The target is a cupredoxin domain-containing protein from an Alphaproteobacteria bacterium, and the sequence shown may be only one domain of it. The binder is a nanobody (VHH), a single antibody domain of 117 residues. Every structure and every binding outcome described here is the output of a structure prediction model; nothing has been measured.

Target sequence: MSKKFAVVLVGMMSVLAVHAQADDMQQIPLHIKDHAFVPAEVKVPADKKFKLVITNDDDNAAEFESSELNREKVVAGHGEITVFIGPLSAGTYGFYDDFHRDTTGKLVAQP
Starting design: DVQLVESGGGVVQPGGSLRLSCVASGYGVRIQDAGWYRQAPGKEREKVAHIEEDDRTFYADSAKGRFTISRDESKNTVYLQMNSLRPEDTAAYYCRARFNIDSNRYWGQGTLVTVSS

The two are predicted to dock like this:
Amino acid sequence: MSKKFAVVLVGMMSVLAVHAQADDMQQIPLHIKDHAFVPAEVKVPADKKFKLVITNDDDNAAEFESSELNREKVVAGHGEITVFIGPLSAGTYGFYDDFHRDTTGKLVAQP
Amino acid sequence: DVQLVESGGGVVQPGGSLRLSCVASGYGVRIQDAGWYRQAPGKEREKVAHIEEDDRTFYADSAKGRFTISRDESKNTVYLQMNSLRPEDTAAYYCRARFNIDSNRYWGQGTLVTVSS
Repeated sequence: MSKKFAVVLVGMMSVLAVHAQADDMQQIPLHIKDHAFVPAEVKVPADKKFKLVITNDDDNAAEFESSELNREKVVAGHGEITVFIGPLSAGTYGFYDDFHRDTTGKLVAQP
Repeated sequence: DVQLVESGGGVVQPGGSLRLSCVASGYGVRIQDAGWYRQAPGKEREKVAHIEEDDRTFYADSAKGRFTISRDESKNTVYLQMNSLRPEDTAAYYCRARFNIDSNRYWGQGTLVTVSS
């Protein structure tokens, strides 16, 4: 006589598996207000990937542009974008708004 | 070799319209995103319109409601329709684009727009 063991149901695993893709990358806020980046100097982690979450509080389109970061991202008026950056070596990386060229800022990557 | 060539500039009266074209050429080259810029004498170059890879469009305050950026992927061409032109729109207009082949941004040579009585 062969003995049969009960089969474990799979239903409990499906709920947990759906949440395995949660994003754990550091998010760093940056605002655009009155044609200025706030803060104008943004501290970021060196040697790690991170997200810049850029919120445009002005009515009109703005841009996060940097040749040093190889990024050109437009932000709608009252819009929000996420920019994936890094890993960066420690140092300073400039950016500006191409719609308003006097609007500048920098990332400061630190260990 | 990759090129961007603008055309469609000219002299128009205030209230007139012009359509600028920016044609990209090069084997296998496709525009990913693009912008139109202008530079009036003695001023910095400024972005007036932008089109994303998914065709979302954005405009400077000075252009909003009067200018329309668009593209035709089959012709590898980006357009700027300029309506209700004003003397302050007088400038050299430049196309700038990013292509599928690398992460560089390429400039056209520009096309002159003069709005005068």

Numbering runs straight along each chain as shown, so it does not follow an antibody numbering scheme.

In the computed complex, the starting design sits on a patch of the target that mixes small hydrophobic residues with many acids. F58, in CDR2 of the binder, lies against the target's A61, V74 and A76. H50, also in CDR2, rests on V74, and framework residue A60 meets the target's F99. Charge surrounds this core. Framework K47 forms salt bridges with the target's E63 and E72 and also touches D98 and F99. In CDR3, R96 pairs with the target's E65 and D98, and R105 pairs with E72. Y37 hydrogen-bonds to the target's D98, and D61 to its N60. Two binder acids have acidic neighbours: D33 in CDR1 is close to the target's E72, and E44 is close to its D102.

This design is the first reference. Each mutant is compared with the reference of the moment, and its replacements are carried forward only if it is predicted to bind better.

Q: Is it correct to say that the mutant with F to S at position 58 and R to V at position 96 is predicted to outperform the reference?
A: Incorrect; it is predicted to underperform by a wide margin, so the reference stays. In the reference, F58 fills the space beside the target's A61, V74 and A76, while R96 pairs with the acids E65 and D98. The model finds no reliable placement for the mutant, so its new contacts can't be read. A likely reason is that serine is too small and polar for the hydrophobic spot and valine has no charge to offer the acids, though the two effects are not separated.

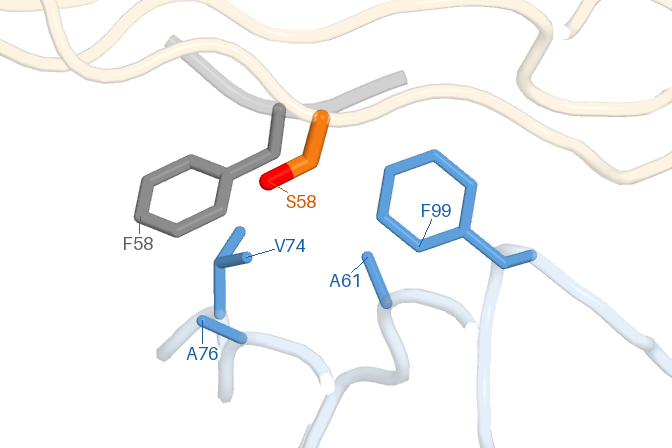
F to S at position 58, near the target's A61, V74, A76 and F99; the old side chain is gray, the new one orange and the target's residues blue. Dashes in these pictures mark polar contacts in a single prediction; only those that persist from model to model count as bonds in the text.

Q: Is the mutant with F to Y at position 58 and S to N at position 103 worth pursuing for predicted binding?
A: Not for binding; it is predicted to be about level with the reference, which stays. Y58 lies against the same target residues as F58 did: A61, V74 and A76. In CDR3, N103 only grazes the target's N70, just as S103 does. Tyrosine keeps the aromatic ring, which probably explains why so little changes.

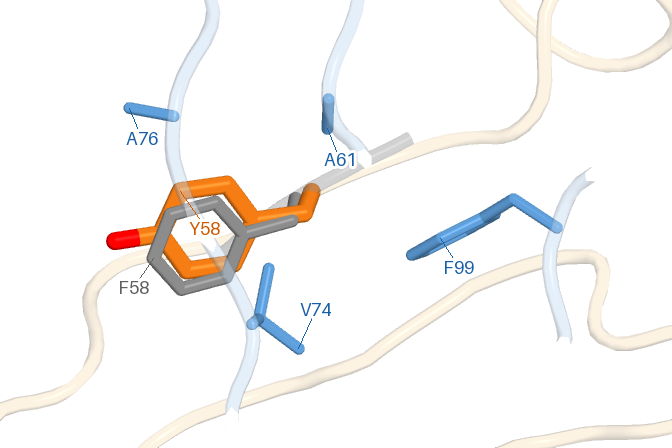
F to Y at position 58, with the target's A61, V74, A76 and F99.

Q: Imagine a mutant that differs from the reference only by F to W at position 58 and R to Q at position 105. How would its predicted affinity compare?
A: Lower than the reference, which is kept. F58 has its hydrophobic contacts to lose, and R105, in CDR3, has its salt bridge with the target's E72. The mutant's own pose is too uncertain to interpret. Glutamine is neutral and cannot replace that salt bridge, and tryptophan may be too bulky for the spot, but the pair was only tried together.

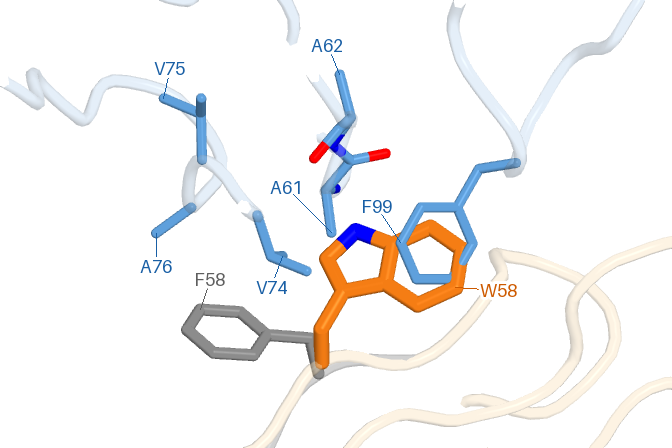
F to W at position 58, laid onto the reference's pose, with the target's A61, A62, V74, V75, A76 and F99.

Q: Categorise D to S at position 33: predicted affinity-enhancing, affinity-reducing or affinity-neutral?
A: Predicted affinity-enhancing, and S33 joins the reference. D33 places a negative charge close to the target's E72, which is also negative. S33 makes no lasting contact of its own, so the gain probably comes from removing that repulsion. Elsewhere, R105 picks up a salt bridge with the target's E65, while K47 no longer rests on E63. This is the only replacement in the mutant, so the predicted gain belongs to it.

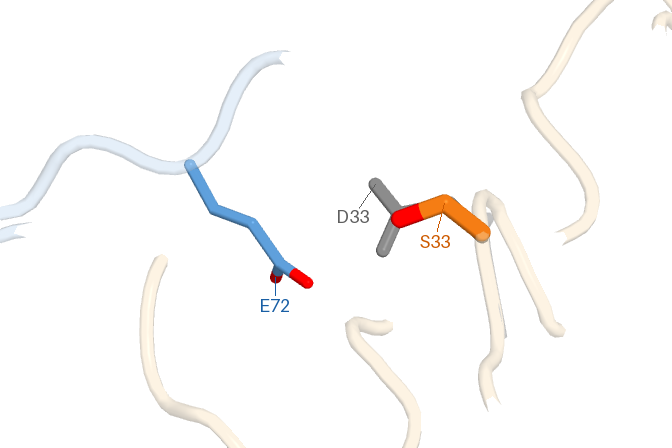
D to S at position 33, with the target's E72.

Q: Is it correct to say that the mutant with E to D at position 52 and R to K at position 96 is predicted to outperform the reference?
A: Correct; it is predicted to bind better, and both replacements carry forward. In CDR2, E52 hydrogen-bonds to the backbone of the target's V74, and the shorter D52 loses that bond. K96 stays paired with the target's E65 and D98 but drops the salt bridge to E72 that R96 had. Around E72 the contacts rearrange: S33 now hydrogen-bonds to it, H50 and R98 lie against it, and K47 lets go of it. Keeping a positive charge at 96 fits the acidic surroundings, but the contacts don't show which replacement brings the gain.

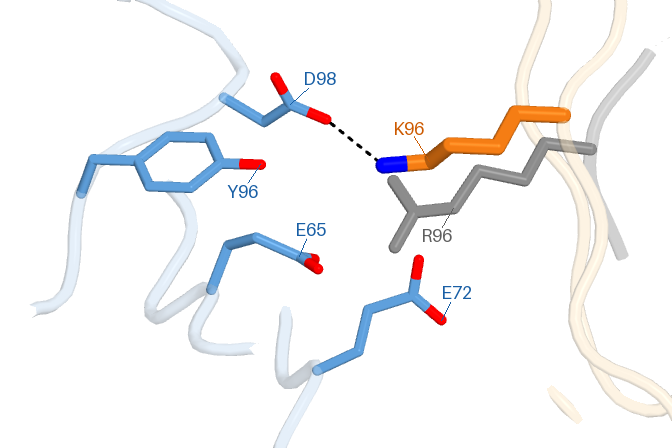
R to K at position 96, with the target's E65, E72, Y96 and D98.

Q: Is the mutant with S to T at position 103 and R to Y at position 105 worth pursuing for predicted binding?
A: No, it is predicted to bind worse, and the reference stays. T103 still rests on the target's N70, as S103 does. R105 forms a salt bridge with the target's E65 and hydrogen-bonds to the backbone of R71; Y105 gives up both and lies against E72 instead. R98 also loses its salt bridge with E72. The loss of positive charge facing these acids is the likeliest cause.

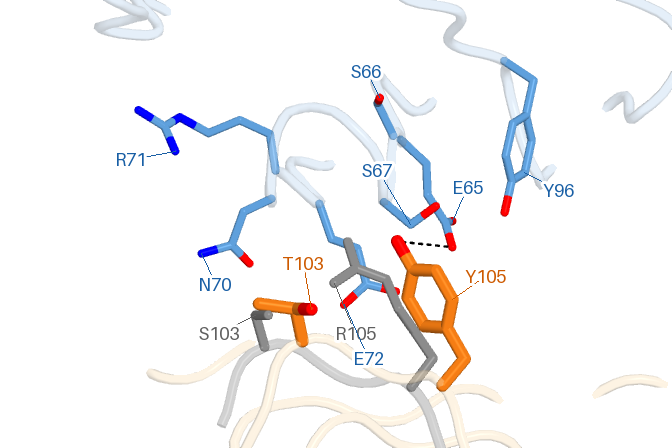
R to Y at position 105 and S to T at position 103, with the target's E65, S66, S67, N70, R71, E72 and Y96.

Q: Imagine a mutant that differs from the reference only by H to F at position 50, K to N at 96, R to D at 98 and R to H at 105. How would its predicted affinity compare?
A: Far lower than the reference, which is kept. H50 touches the target's E72, V74 and F99; K96 pairs with E65 and D98; R98 pairs with E72; and R105 pairs with E65. The model settles on no dependable arrangement for the mutant. The replacements strip positive charge from an acidic patch, and D98 even adds a negative one, which probably hurts, but no single change can be blamed.

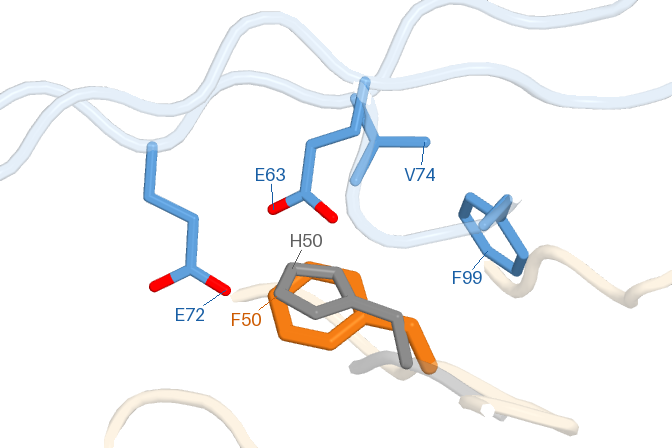
H to F at position 50, with the target's E63, E72, V74 and F99.

Q: Categorise H to E at position 50 together with K to R at position 96: predicted affinity-enhancing, affinity-reducing or affinity-neutral?
A: Predicted affinity-reducing, strongly so, and the reference is unchanged. H50 sits against the target's E72, V74 and F99, and a glutamate there would bring a negative charge towards E72. That is a plausible reason for the drop, especially as arginine at 96 is what the starting design carried. Still, the mutant's pose is unclear, and the two replacements are not tested apart.

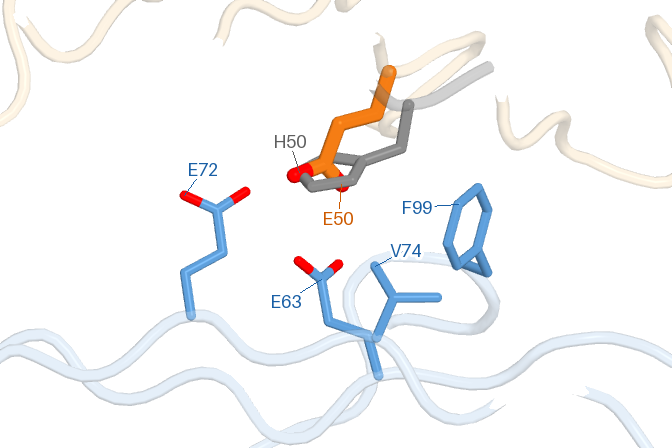
H to E at position 50, with the target's E63, E72, V74 and F99.

Q: Is it correct to say that the mutant with Q to R at position 32 is predicted to outperform the reference?
A: Incorrect; its predicted performance is on par, and the reference stays. Position 32 is in CDR1, and neither Q32 nor R32 keeps a steady contact with the target. A positive charge seems to help here only where it can reach an acid.

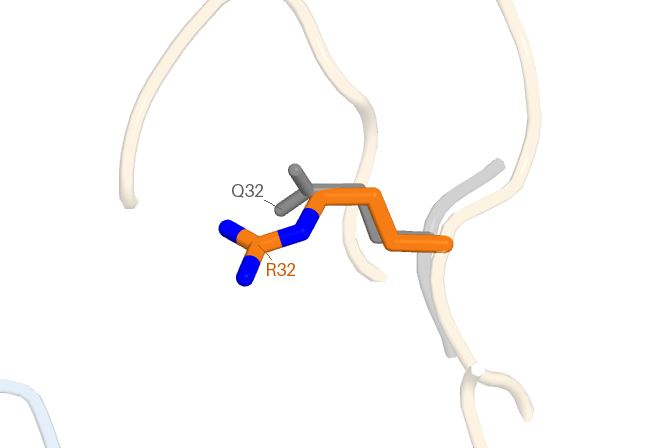
Q to R at position 32, where no target residue is close enough to be drawn.

Q: Is the mutant with F to I at position 58, Y to R at 59, R to Y at 98 and S to M at 103 worth pursuing for predicted binding?
A: No, it is predicted to bind far worse, and the reference stays. I58 keeps the target's A61, V74 and A76 and also reaches V75 and F99. R59 still brushes F99 but no longer A61, and M103 stays on N70. Y98 gives up the salt bridge with E72, settling by N70 and hydrogen-bonding to the backbone of R71. K64 loses its hydrogen bond to N60, while K47 and K96 gain salt bridges with E72, and E53 gains one with K73. Losing the positive charge at 98 may contribute, but these contacts don't explain so large a drop.

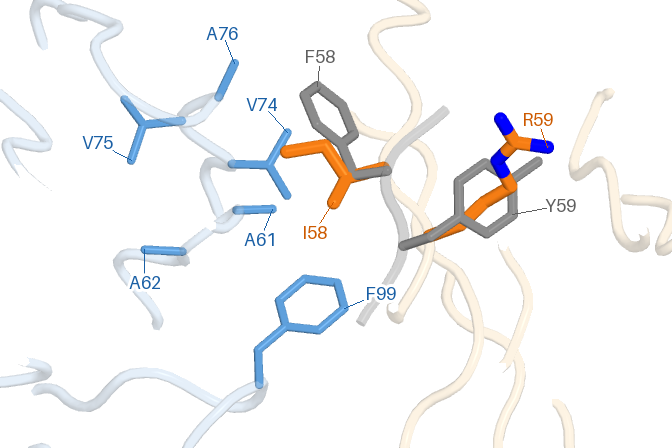
F to I at position 58 and Y to R at position 59, with the target's A61, A62, V74, V75, A76 and F99.

Q: Imagine a mutant that differs from the reference only by I to V at position 101. How would its predicted affinity compare?
A: Comparable, roughly unchanged, so the reference stays. Position 101 is in CDR3, but neither I101 nor V101 holds a steady contact with the target. The two side chains are alike, both branched and hydrophobic, which fits the small effect. R98 no longer lies against the target's E72, with no visible cost.

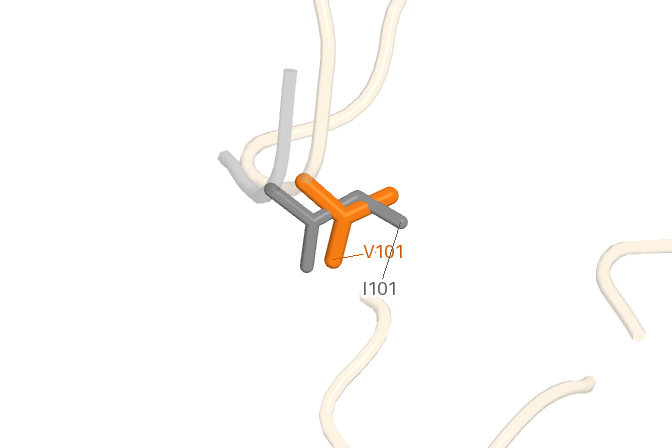
I to V at position 101, where no target residue is close enough to be drawn.

Q: Categorise D to G at position 54, D to N at 55, F to V at 99 and I to V at 101, made together: predicted affinity-enhancing, affinity-reducing or affinity-neutral?
A: Predicted affinity-enhancing, and all of them join the reference. Positions 54 and 55 are in CDR2, 99 and 101 in CDR3. None has a steady contact with the target before or after, so the contacts don't explain the gain. I to V at 101 is predicted neutral on its own, which points to the other replacements or to the combination.

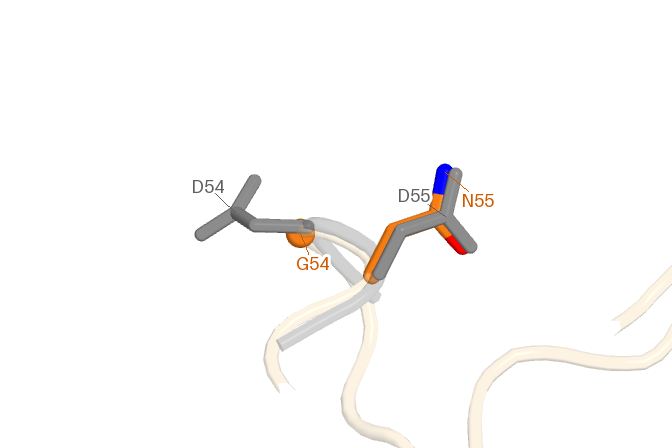
D to G at position 54 and D to N at position 55, where no target residue is close enough to be drawn.

Q: Is it correct to say that the mutant with F to I at position 58, Y to I at 59, R to I at 98 and R to Y at 105 is predicted to outperform the reference?
A: Incorrect; it is predicted to underperform badly, and the reference stays. F58 covers the target's A61, V74 and A76, Y59 brushes A61 and F99, and R98 lies against E72. R105 pairs with E65, touches S67 and hydrogen-bonds to the backbone of R71. No trustworthy pose emerges for the mutant. Removing both arginines from an acidic area is a probable cause, though the isoleucines in CDR2 may matter too.

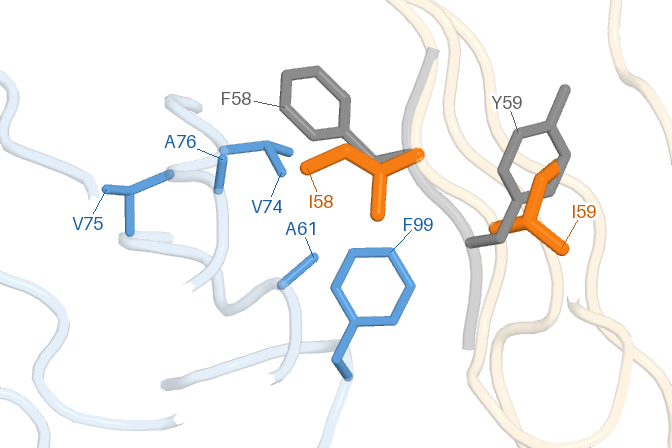
F to I at position 58 and Y to I at position 59, laid onto the reference's pose, with the target's A61, V74, V75, A76 and F99.

Q: Is the mutant with S to Q at position 33, H to F at 50, K to H at 96 and R to G at 105 worth pursuing for predicted binding?
A: No, it is predicted to bind far worse, and the reference stays. Q33 keeps the hydrogen bond to the target's E72 that S33 makes. F50 holds on to V74 but loses E72 and F99. H96 merely skims E72 where K96 pairs with D98, and G105 reaches nothing. R98 also leaves E72. K47 gains salt bridges with E72 and D98, and F58 reaches F99, yet this doesn't compensate. The weakened charge pairing at 96 and 105 is the likeliest reason.

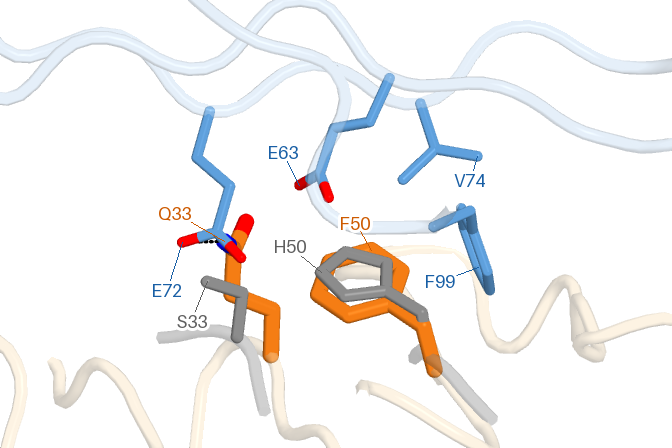
H to F at position 50 and S to Q at position 33, with the target's E63, E72, V74 and F99.

Q: Imagine a mutant that differs from the reference only by Y to I at position 59 and S to T at position 103. How would its predicted affinity compare?
A: Lower than the reference, which is kept. T103 sits more firmly on the target's N70 than S103 does, and K96 gains salt bridges with E65 and E72. Against that, I59 loses the light touch of Y59 on A61 and F99, H50 comes away from F99, and D61 loses its hydrogen bond to N60. The loss of an aromatic ring at 59 may loosen this side of the interface, but the evidence is mixed.

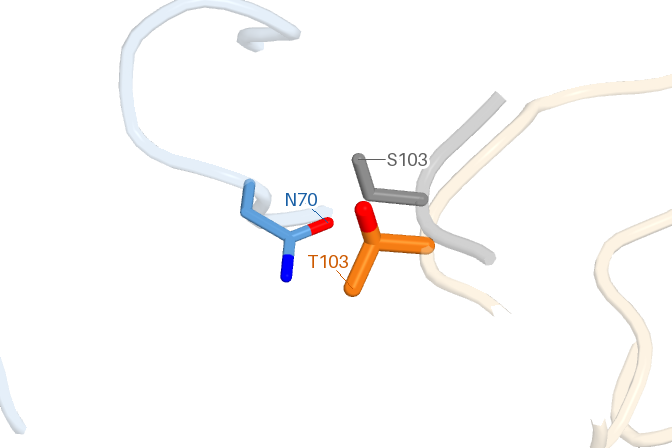
S to T at position 103, with the target's N70.

Q: Categorise S to D at position 33, D to F at 52, R to A at 56 and K to R at 96, made together: predicted affinity-enhancing, affinity-reducing or affinity-neutral?
A: Predicted affinity-reducing, by a large margin, and the reference stays. S33 hydrogen-bonds to the target's E72, and K96 pairs with D98; D52 and R56 have no steady contact. The mutant's contacts can't be read with any confidence. D33 restores the negative charge near E72, a plausible part of the loss, but the shares of the other replacements are unknown.

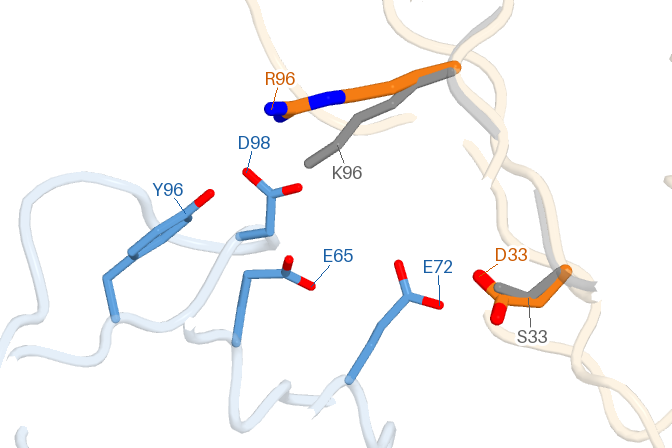
K to R at position 96 and S to D at position 33, laid onto the reference's pose, with the target's E65, E72, Y96 and D98.

Q: Is it correct to say that the mutant with S to G at position 33, F to N at 58, Y to S at 59 and K to L at 96 is predicted to outperform the reference?
A: Incorrect; it is predicted to fall far short, and the reference stays. At stake are the hydrogen bond from S33 to the target's E72, the cover F58 gives A61, V74 and A76, the light touch of Y59, and the salt bridge from K96 to D98. The model offers no firm pose to compare. Polar N58 suits a hydrophobic spot poorly, and L96 has no charge for D98, so several losses probably add up.

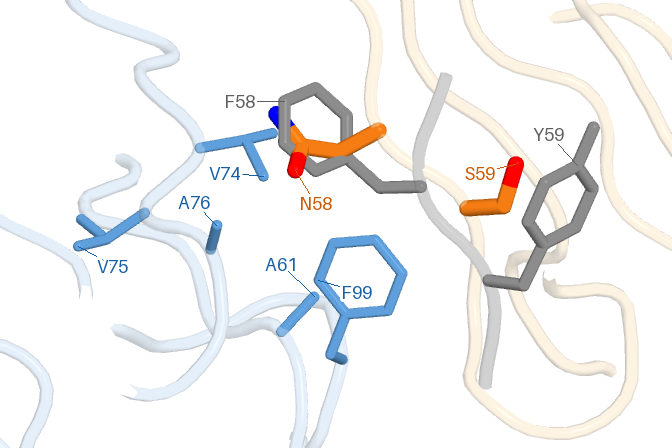
F to N at position 58 and Y to S at position 59, with the target's A61, V74, V75, A76 and F99.

The overall best is therefore the reference carrying S33, D52, G54, N55, K96, V99 and V101. It is predicted to bind far better than the starting design, with a confident computed interface.

Final design: DVQLVESGGGVVQPGGSLRLSCVASGYGVRIQSAGWYRQAPGKEREKVAHIDEGNRTFYADSAKGRFTISRDESKNTVYLQMNSLRPEDTAAYYCKARVNVDSNRYWGQGTLVTVSS

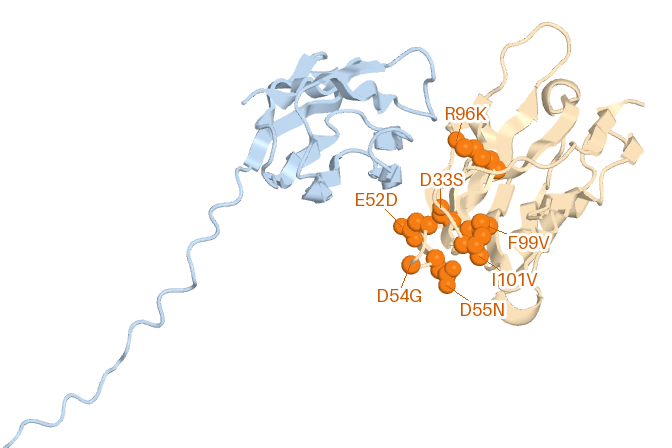
The whole final complex, with the target pale blue, the binder pale orange and the side chains that differ from the start shown as orange spheres.

What does this target want from a binder? The predictions favor an aromatic side chain at position 58, against the target's A61, V74 and A76: F and Y do equally well, while W, S, I and N appear only in weaker mutants, always alongside other changes. They favor positive charge facing the target's acids. Position 96 does best with K, and R also served in the starting design; R is the best choice seen at 98 and 105. K47 belongs to the same network, though it is never varied. At 33, a small, uncharged polar residue is favored over D, the clearest lesson here because that replacement was tested alone. H at 50 and Y at 59 are worth keeping, with the caution that their replacements were never isolated. What to avoid is new negative charge near the target's E72, and neutral side chains where a salt bridge is at work. Finally, positions without target contact are not always idle: changes at 32 and 101 are predicted neutral on their own, yet the joint change at 54, 55, 99 and 101 is predicted to help, for reasons the contacts leave open.